Designing a minibinder against the putative N-acetyltransferase YjcF from Lentilactobacillus

Target sequence: MKLIVESSKPARAAAAYIRMSVFVLERGIAFTDEFDDKDSDSMVYAVLFDGKLPAATCRFETYDKHTLKIGRVATLKESRGHGYGRKVVSALEEKAKKMGFTHSLIHSEMDAINFYKRLGYEITSDVFYEDGVPCVVVEKDL

Starting binder, 65 residues: MRKLTQKEKNRIADKGFEDTRRRTRKKVRKEIAGESEKEKKKVNKQVDSALADVLDYFNMYRKMD

Predicted structure:
Amino acid sequence: MKLIVESSKPARAAAAYIRMSVFVLERGIAFTDEFDDKDSDSMVYAVLFDGKLPAATCRFETYDKHTLKIGRVATLKESRGHGYGRKVVSALEEKAKKMGFTHSLIHSEMDAINFYKRLGYEITSDVFYEDGVPCVVVEKDL
Amino acid sequence: MRKLTQKEKNRIADKGFEDTRRRTRKKVRKEIAGESEKEKKKVNKQVDSALADVLDYFNMYRKMD
């Protein structure tokens, strides 16, 4: 099992594959809503490889000078149930801490709230809608 | 849920890439059917670029072992 946190071509390609499979095809999100202008050569992705299989990913967004925003958290359907989503989220948190970030924020869909709570996040907003999906903000000190 | 064998992981990657490529192109074609030809070209370029990267990764990865 290999985990990378970088803006390399392999990281971006693996993240794109996982997100196409999970968000575009499984969840039905429009391609142009899923892939936005933040997906660039400088964007940092966490990707976990299970052997040759790129299995889980998330995206390092900057909410502000000291706040990481974790986005696009996805695990391939066949790879779920092994804590891989937790591993990629934790990897971004560790990278952000080393870079001097002190806070982490996620727009969580309602059915993922308990996943983030187990990672130490707390709900800090009312429900709001992103692309027709009900979400809350969850946050944590790093 | 049991861990996947290496053979199962390889099969999933091979079939998953081809299925994802085919289904994504089909889905995007439907999504943009009513858009201008300029917008269709833009979106198809984005899809092709993303899938080309994934194809290059899988081709390199299959040769490593």

The site combines a helical face of the target, including Pro10, Ala13, Tyr17, Met20 and Leu25, with nearby Phe31 and the strand residues Phe49, Leu53 and Pro54. The binder lays two helices across this largely nonpolar surface. Every structure here is computed rather than measured, and each binding outcome is a prediction from the modelled interface. Each design changes the parent sequence, meaning the best binder so far.

1. The binder with Phe58 to Leu is predicted to bind about as well as the parent sequence. In the second helix, Phe58 rests against the target's Tyr17 and Pro54, whereas leucine finds no lasting contact. The ring seems dispensable here, but with nothing gained, phenylalanine stays.

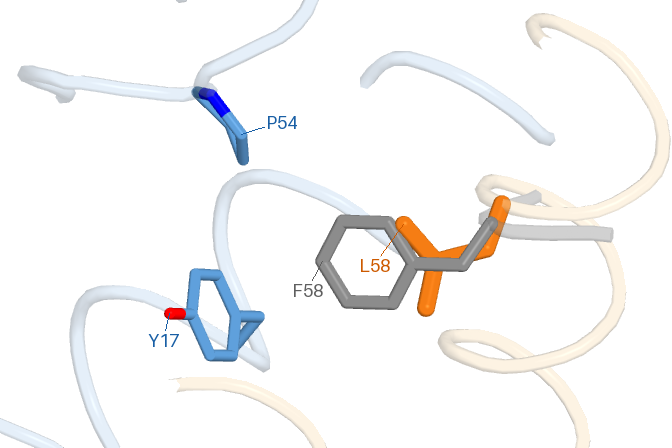
Phe58 to Leu beside target Tyr17 and Pro54, with the old side chain gray, the new one orange and the target's residues blue. Each close-up shows one of several predicted models, with close polar atoms joined by dashes; the discussion ignores those that don't recur across predictions.

2. The Val28 to Leu variant is predicted to bind more strongly than the parent sequence. This first-helix valine packs against target Phe31, which leucine only grazes, so local packing does not explain the gain. The whole binder shifts: its Thr24 reaches target Met20 and its Ala50 reaches Phe31, while its Lys9 loses a salt bridge to target Asp50. The benefit may lie in that repositioning. Leu28 is carried forward.

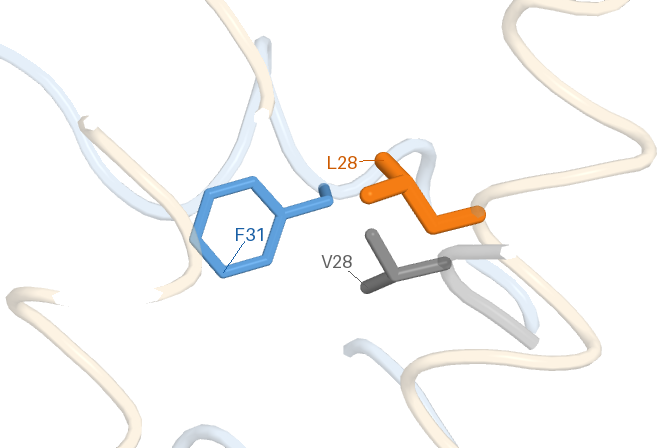
Val28 to Leu, shown with target Phe31.

3. Modelling Thr24 to Val together with Met64 to Leu suggests better binding. In the first helix, valine keeps threonine's contact with target Met20 and adds Leu25; a methyl in place of a hydroxyl plausibly suits these greasy neighbours. In the binder's tail, Leu64 still lies against target Lys52 but lacks Met64's backbone hydrogen bond to it. Binder Tyr61 also picks up target Leu53. Neither change can be credited alone, and both enter the parent sequence.

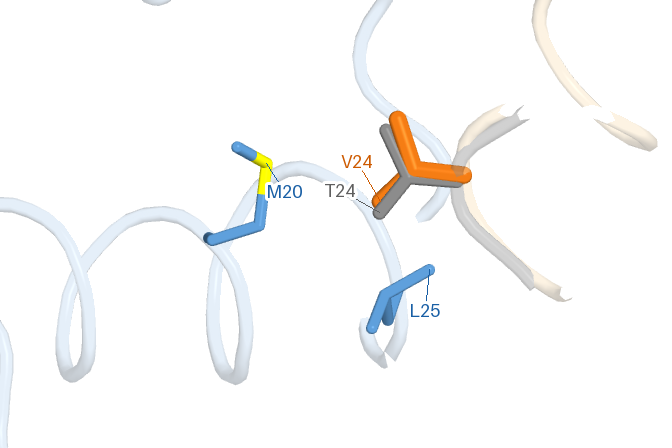
Thr24 to Val, shown with target Met20 and Leu25.

4. For Lys27 to Phe, the predicted verdict is much weaker binding. The first-helix lysine lies along the target's Val24 and Gly28 and hydrogen bonds to the Gly28 backbone. Phenylalanine keeps the packing but has no side-chain donor, and binder Tyr61 loses target Leu53. This loop edge probably wants a polar tip as well as a carbon chain, so lysine stays.

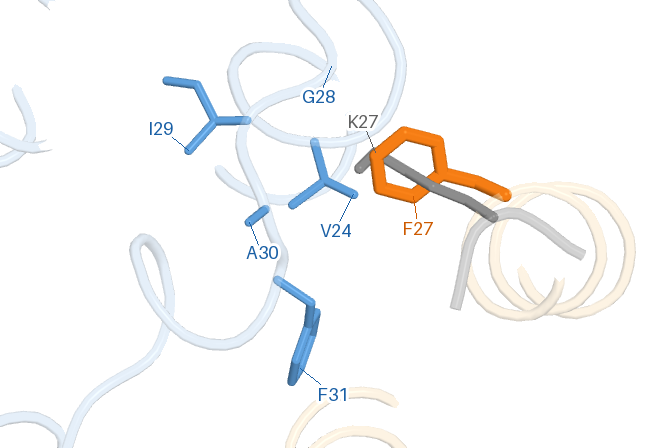
Lys27 to Phe, shown with target Val24, Gly28, Ile29, Ala30 and Phe31.

5. Relative to the parent sequence, Asp53 to Thr greatly weakens the predicted association. From the second helix, aspartate forms a salt bridge with target Arg12. Neutral threonine gives that up and settles against target Ala16, apparently a poor exchange for a charge pair. Asp53 is retained.

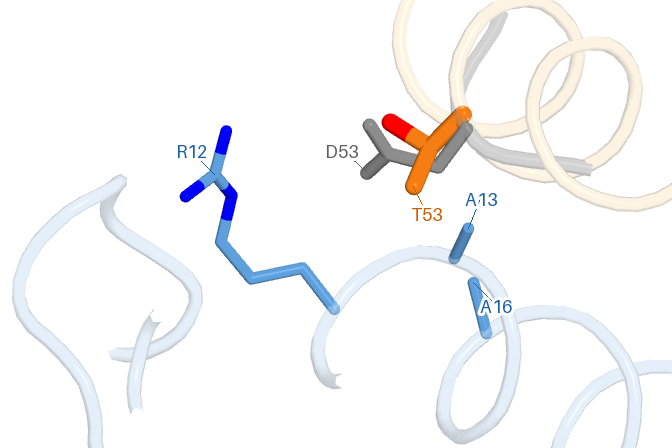
Asp53 to Thr, shown with target Arg12, Ala13 and Ala16.

6. Grafting Val54 to Arg onto the parent sequence is predicted to loosen its grip sharply. This second-helix valine nestles among the target's Ala16, Tyr17 and Met20. The arginine variant cannot be placed reliably, so its contacts are unknown, but a long, charged side chain is probably hard to accommodate in so nonpolar a spot. Valine stays.

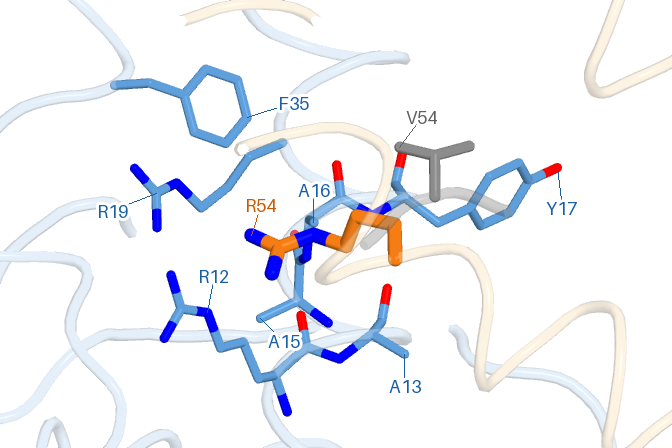
Val54 to Arg, laid onto the parent's pose, with target Arg12, Ala13, Ala15, Ala16, Tyr17, Arg19 and Phe35.

7. The binder with Asp53 to Ser is predicted to be weaker than the parent sequence. Serine merely brushes the target's Arg12, Ala13 and Ala16, and the salt bridge is again lost. A new one between binder Asp56 and target Lys9 may explain why the penalty is milder than with threonine. Both neutral replacements argue for the acid, which is kept.

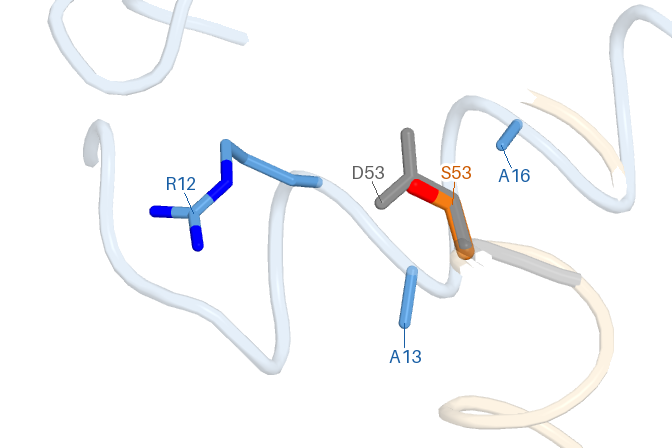
Asp53 to Ser, shown with target Arg12, Ala13 and Ala16.

8. The Met60 to Ile variant is expected to bind far more weakly. Late in the second helix, methionine reaches target Pro10, while the shorter, branched isoleucine holds no consistent contact. The binder moves, regaining the salt bridge from its Lys9 to target Asp50 but losing the one from its Asp53 to Arg12, along with Ala50's contact with target Phe35. Methionine's flexible reach may help hold the pose, and it stays.

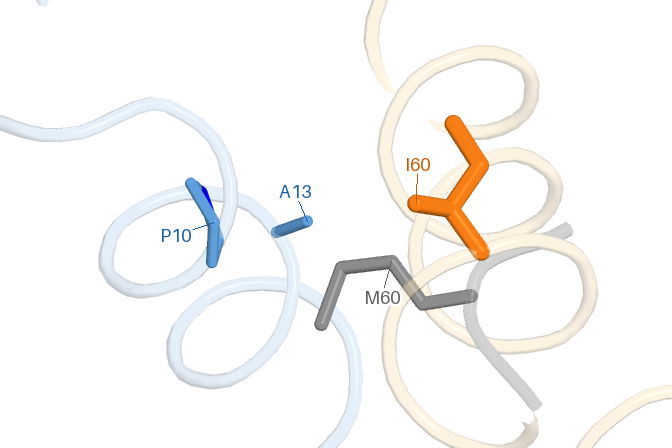
Met60 to Ile, shown with target Pro10 and Ala13.

9. Modelling Tyr57 to Leu points to much poorer binding. The second-helix tyrosine covers the target's Ala13, Tyr17 and Pro54, spanning helix and strand. Leucine keeps Ala13 and Pro54 and adds Ala14 and Phe49, but lets go of Tyr17. The pose shifts, and binder Ala50, Asp53 and Tyr61 come away from target Phe35, Arg12 and Leu53, respectively. Hydrophobicity alone seems insufficient here, and the change is dropped.

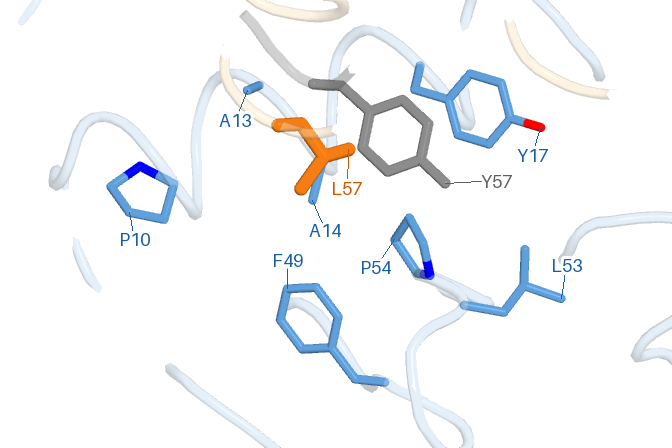
Tyr57 to Leu, shown with target Pro10, Ala13, Ala14, Tyr17, Phe49, Leu53 and Pro54.

10. For Tyr57 to Gln, the computed verdict is far weaker binding. Glutamine abandons tyrosine's partners and touches only target Pro10. The binder repositions, bringing its N-terminus to target His82 while its Lys27 loses the Gly28 hydrogen bond and its Ala50 leaves Phe31 and Phe35. A flexible amide presumably cannot replace a broad ring on this surface. Tyrosine stays.

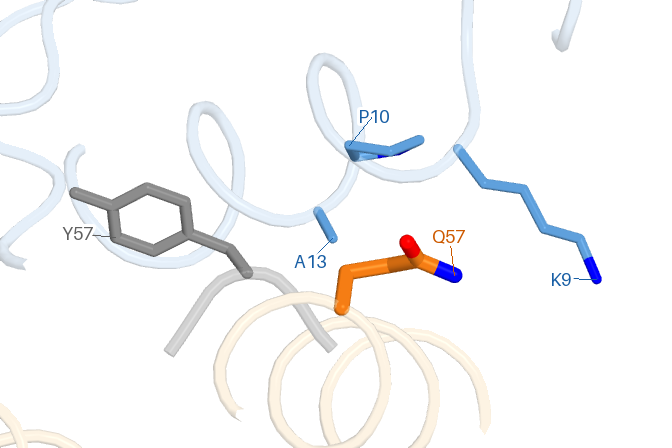
Tyr57 to Gln, with the old binder laid onto the new pose, beside target Lys9, Pro10 and Ala13.

11. Relative to the parent sequence, binder Val24 to Met greatly weakens the predicted association. Valine sits against target Met20 and Leu25. Methionine keeps Met20 but trades Leu25 for the target's own Val24 and Phe31, and binder Gln46 and Leu51 gain contacts too. The extra contacts do not account for the loss; perhaps a compact side chain simply fits better. Valine is retained.

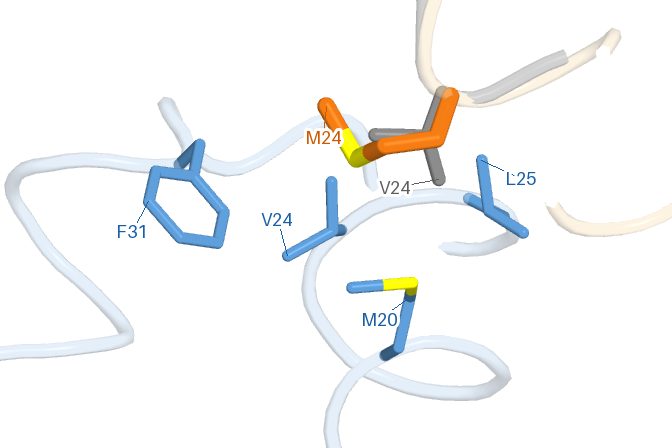
Binder Val24 to Met, shown with target Met20, Val24, Leu25 and Phe31.

12. Grafting Tyr57 to Trp onto the parent sequence improves its predicted grip. Tryptophan meets the same target residues, Ala13, Tyr17 and Pro54, and binder Met60 now also reaches Ala13. The larger indole probably covers the surface between helix and strand more fully. Trp57 is carried forward.

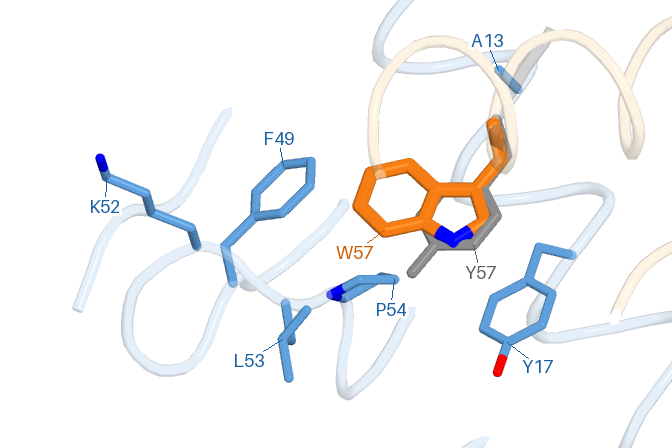
Tyr57 to Trp, shown with target Ala13, Tyr17, Phe49, Lys52, Leu53 and Pro54.

13. The binder with Tyr61 to Trp is predicted to be weaker than the parent sequence. Near the end of the second helix, tyrosine leans on target Leu53, whereas tryptophan loses that contact and only skims Lys52. Binder Trp57 adds target Ala14, but the bulkier ring at 61 seems a poorer fit. Tyr61 stays.

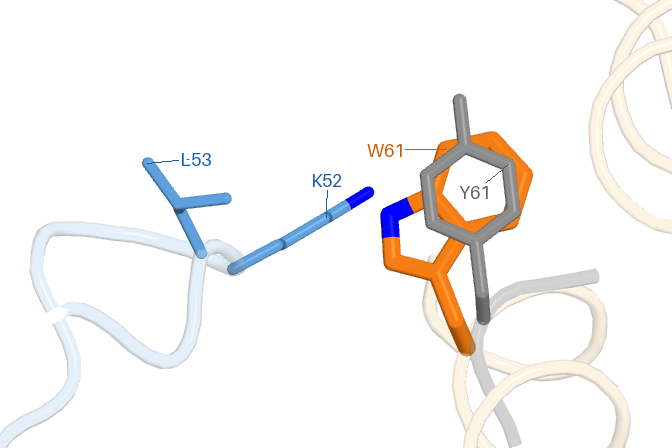
Tyr61 to Trp, shown with target Lys52 and Leu53.

14. The Trp57 to Phe variant is expected to bind far more weakly. Phenylalanine keeps the target's Ala13, Tyr17 and Pro54 and even adds Ala14, so the contacts alone do not explain the drop. Taken with the other variants here, it suggests that ring area matters, perhaps along with the polar group that tyrosine and tryptophan each carry. Tryptophan is kept.

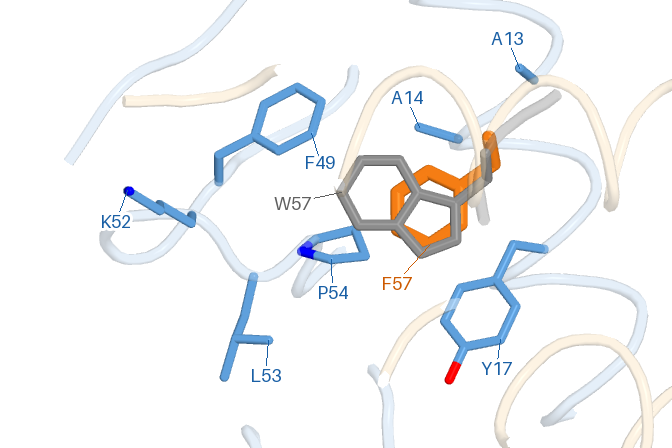
Trp57 to Phe, shown with target Ala13, Ala14, Tyr17, Phe49, Lys52, Leu53 and Pro54.

15. Modelling Asp65 to Tyr suggests much poorer binding. The binder's terminal aspartate only just reaches target Lys52, while tyrosine packs against it, and binder Trp57 adds target Ala14. Closer packing is no help here. Losing a negative charge near the lysine may be the cost, although the parent shows no salt bridge there. Asp65 stays.

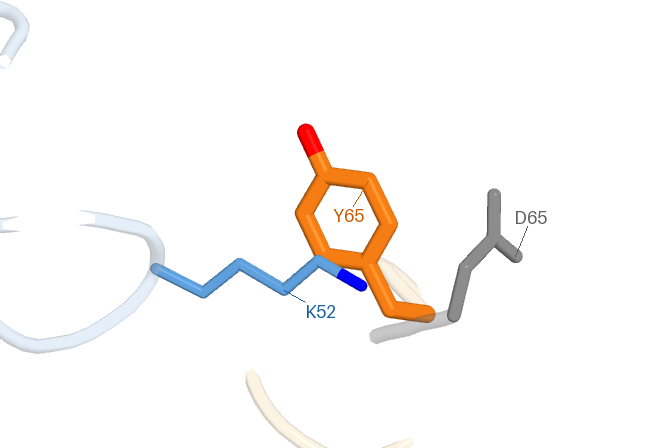
Asp65 to Tyr, shown with target Lys52.

16. For Leu28 to Val, the predicted verdict is improved binding. Leucine hardly meets target Phe31, and valine restores the packing against that ring. This reverses the change in design 2, which was also favored, so the preference appears to depend on the background, now altered at binder positions 24, 57 and 64. Val28 is kept.

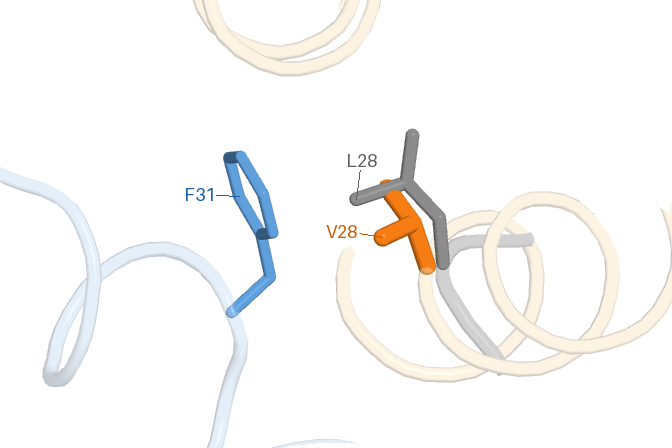
Leu28 to Val, shown with target Phe31.

Design 16 is the best overall and is predicted to bind far better than the starting binder, with a confidently modelled interface. Its net changes are Thr24 to Val, Tyr57 to Trp and Met64 to Leu.

Final binder: MRKLTQKEKNRIADKGFEDTRRRVRKKVRKEIAGESEKEKKKVNKQVDSALADVLDWFNMYRKLD

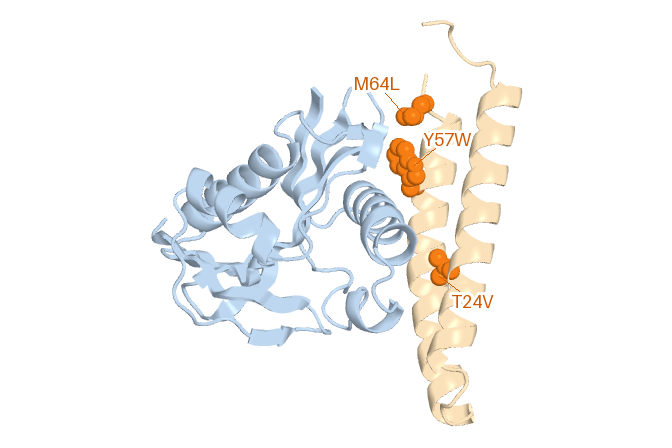
The final complex, with the target pale blue, the binder pale orange and the side chains that differ from the start as orange spheres.

Against this target, the predictions favor a closely fitted nonpolar core with polar anchors at its edges. Binder position 57 does best with tryptophan over target Ala13, Tyr17 and Pro54. Compact valines suit position 54 against Ala16, Tyr17 and Met20, position 24 against Met20 and Leu25, and, in the final background, position 28 against Phe31. Methionine at 60 reaches target Pro10, and tyrosine at 61 covers Leu53. At the edges, the models prefer an acid at binder 53 for Arg12, a lysine at 27 for the backbone of Gly28 and Ile29, and aspartate at 65 near Lys52. Position 58 tolerates leucine, at least in the starting binder, and Leu64 was never tested alone.

The predictions disfavor arginine at 54, neutral residues at 53, smaller side chains at 57, isoleucine at 60 and added bulk at 24, 27, 61 or 65. Touching more of the target is no guarantee of better predicted binding; the shape and chemistry of each contact appear to matter more.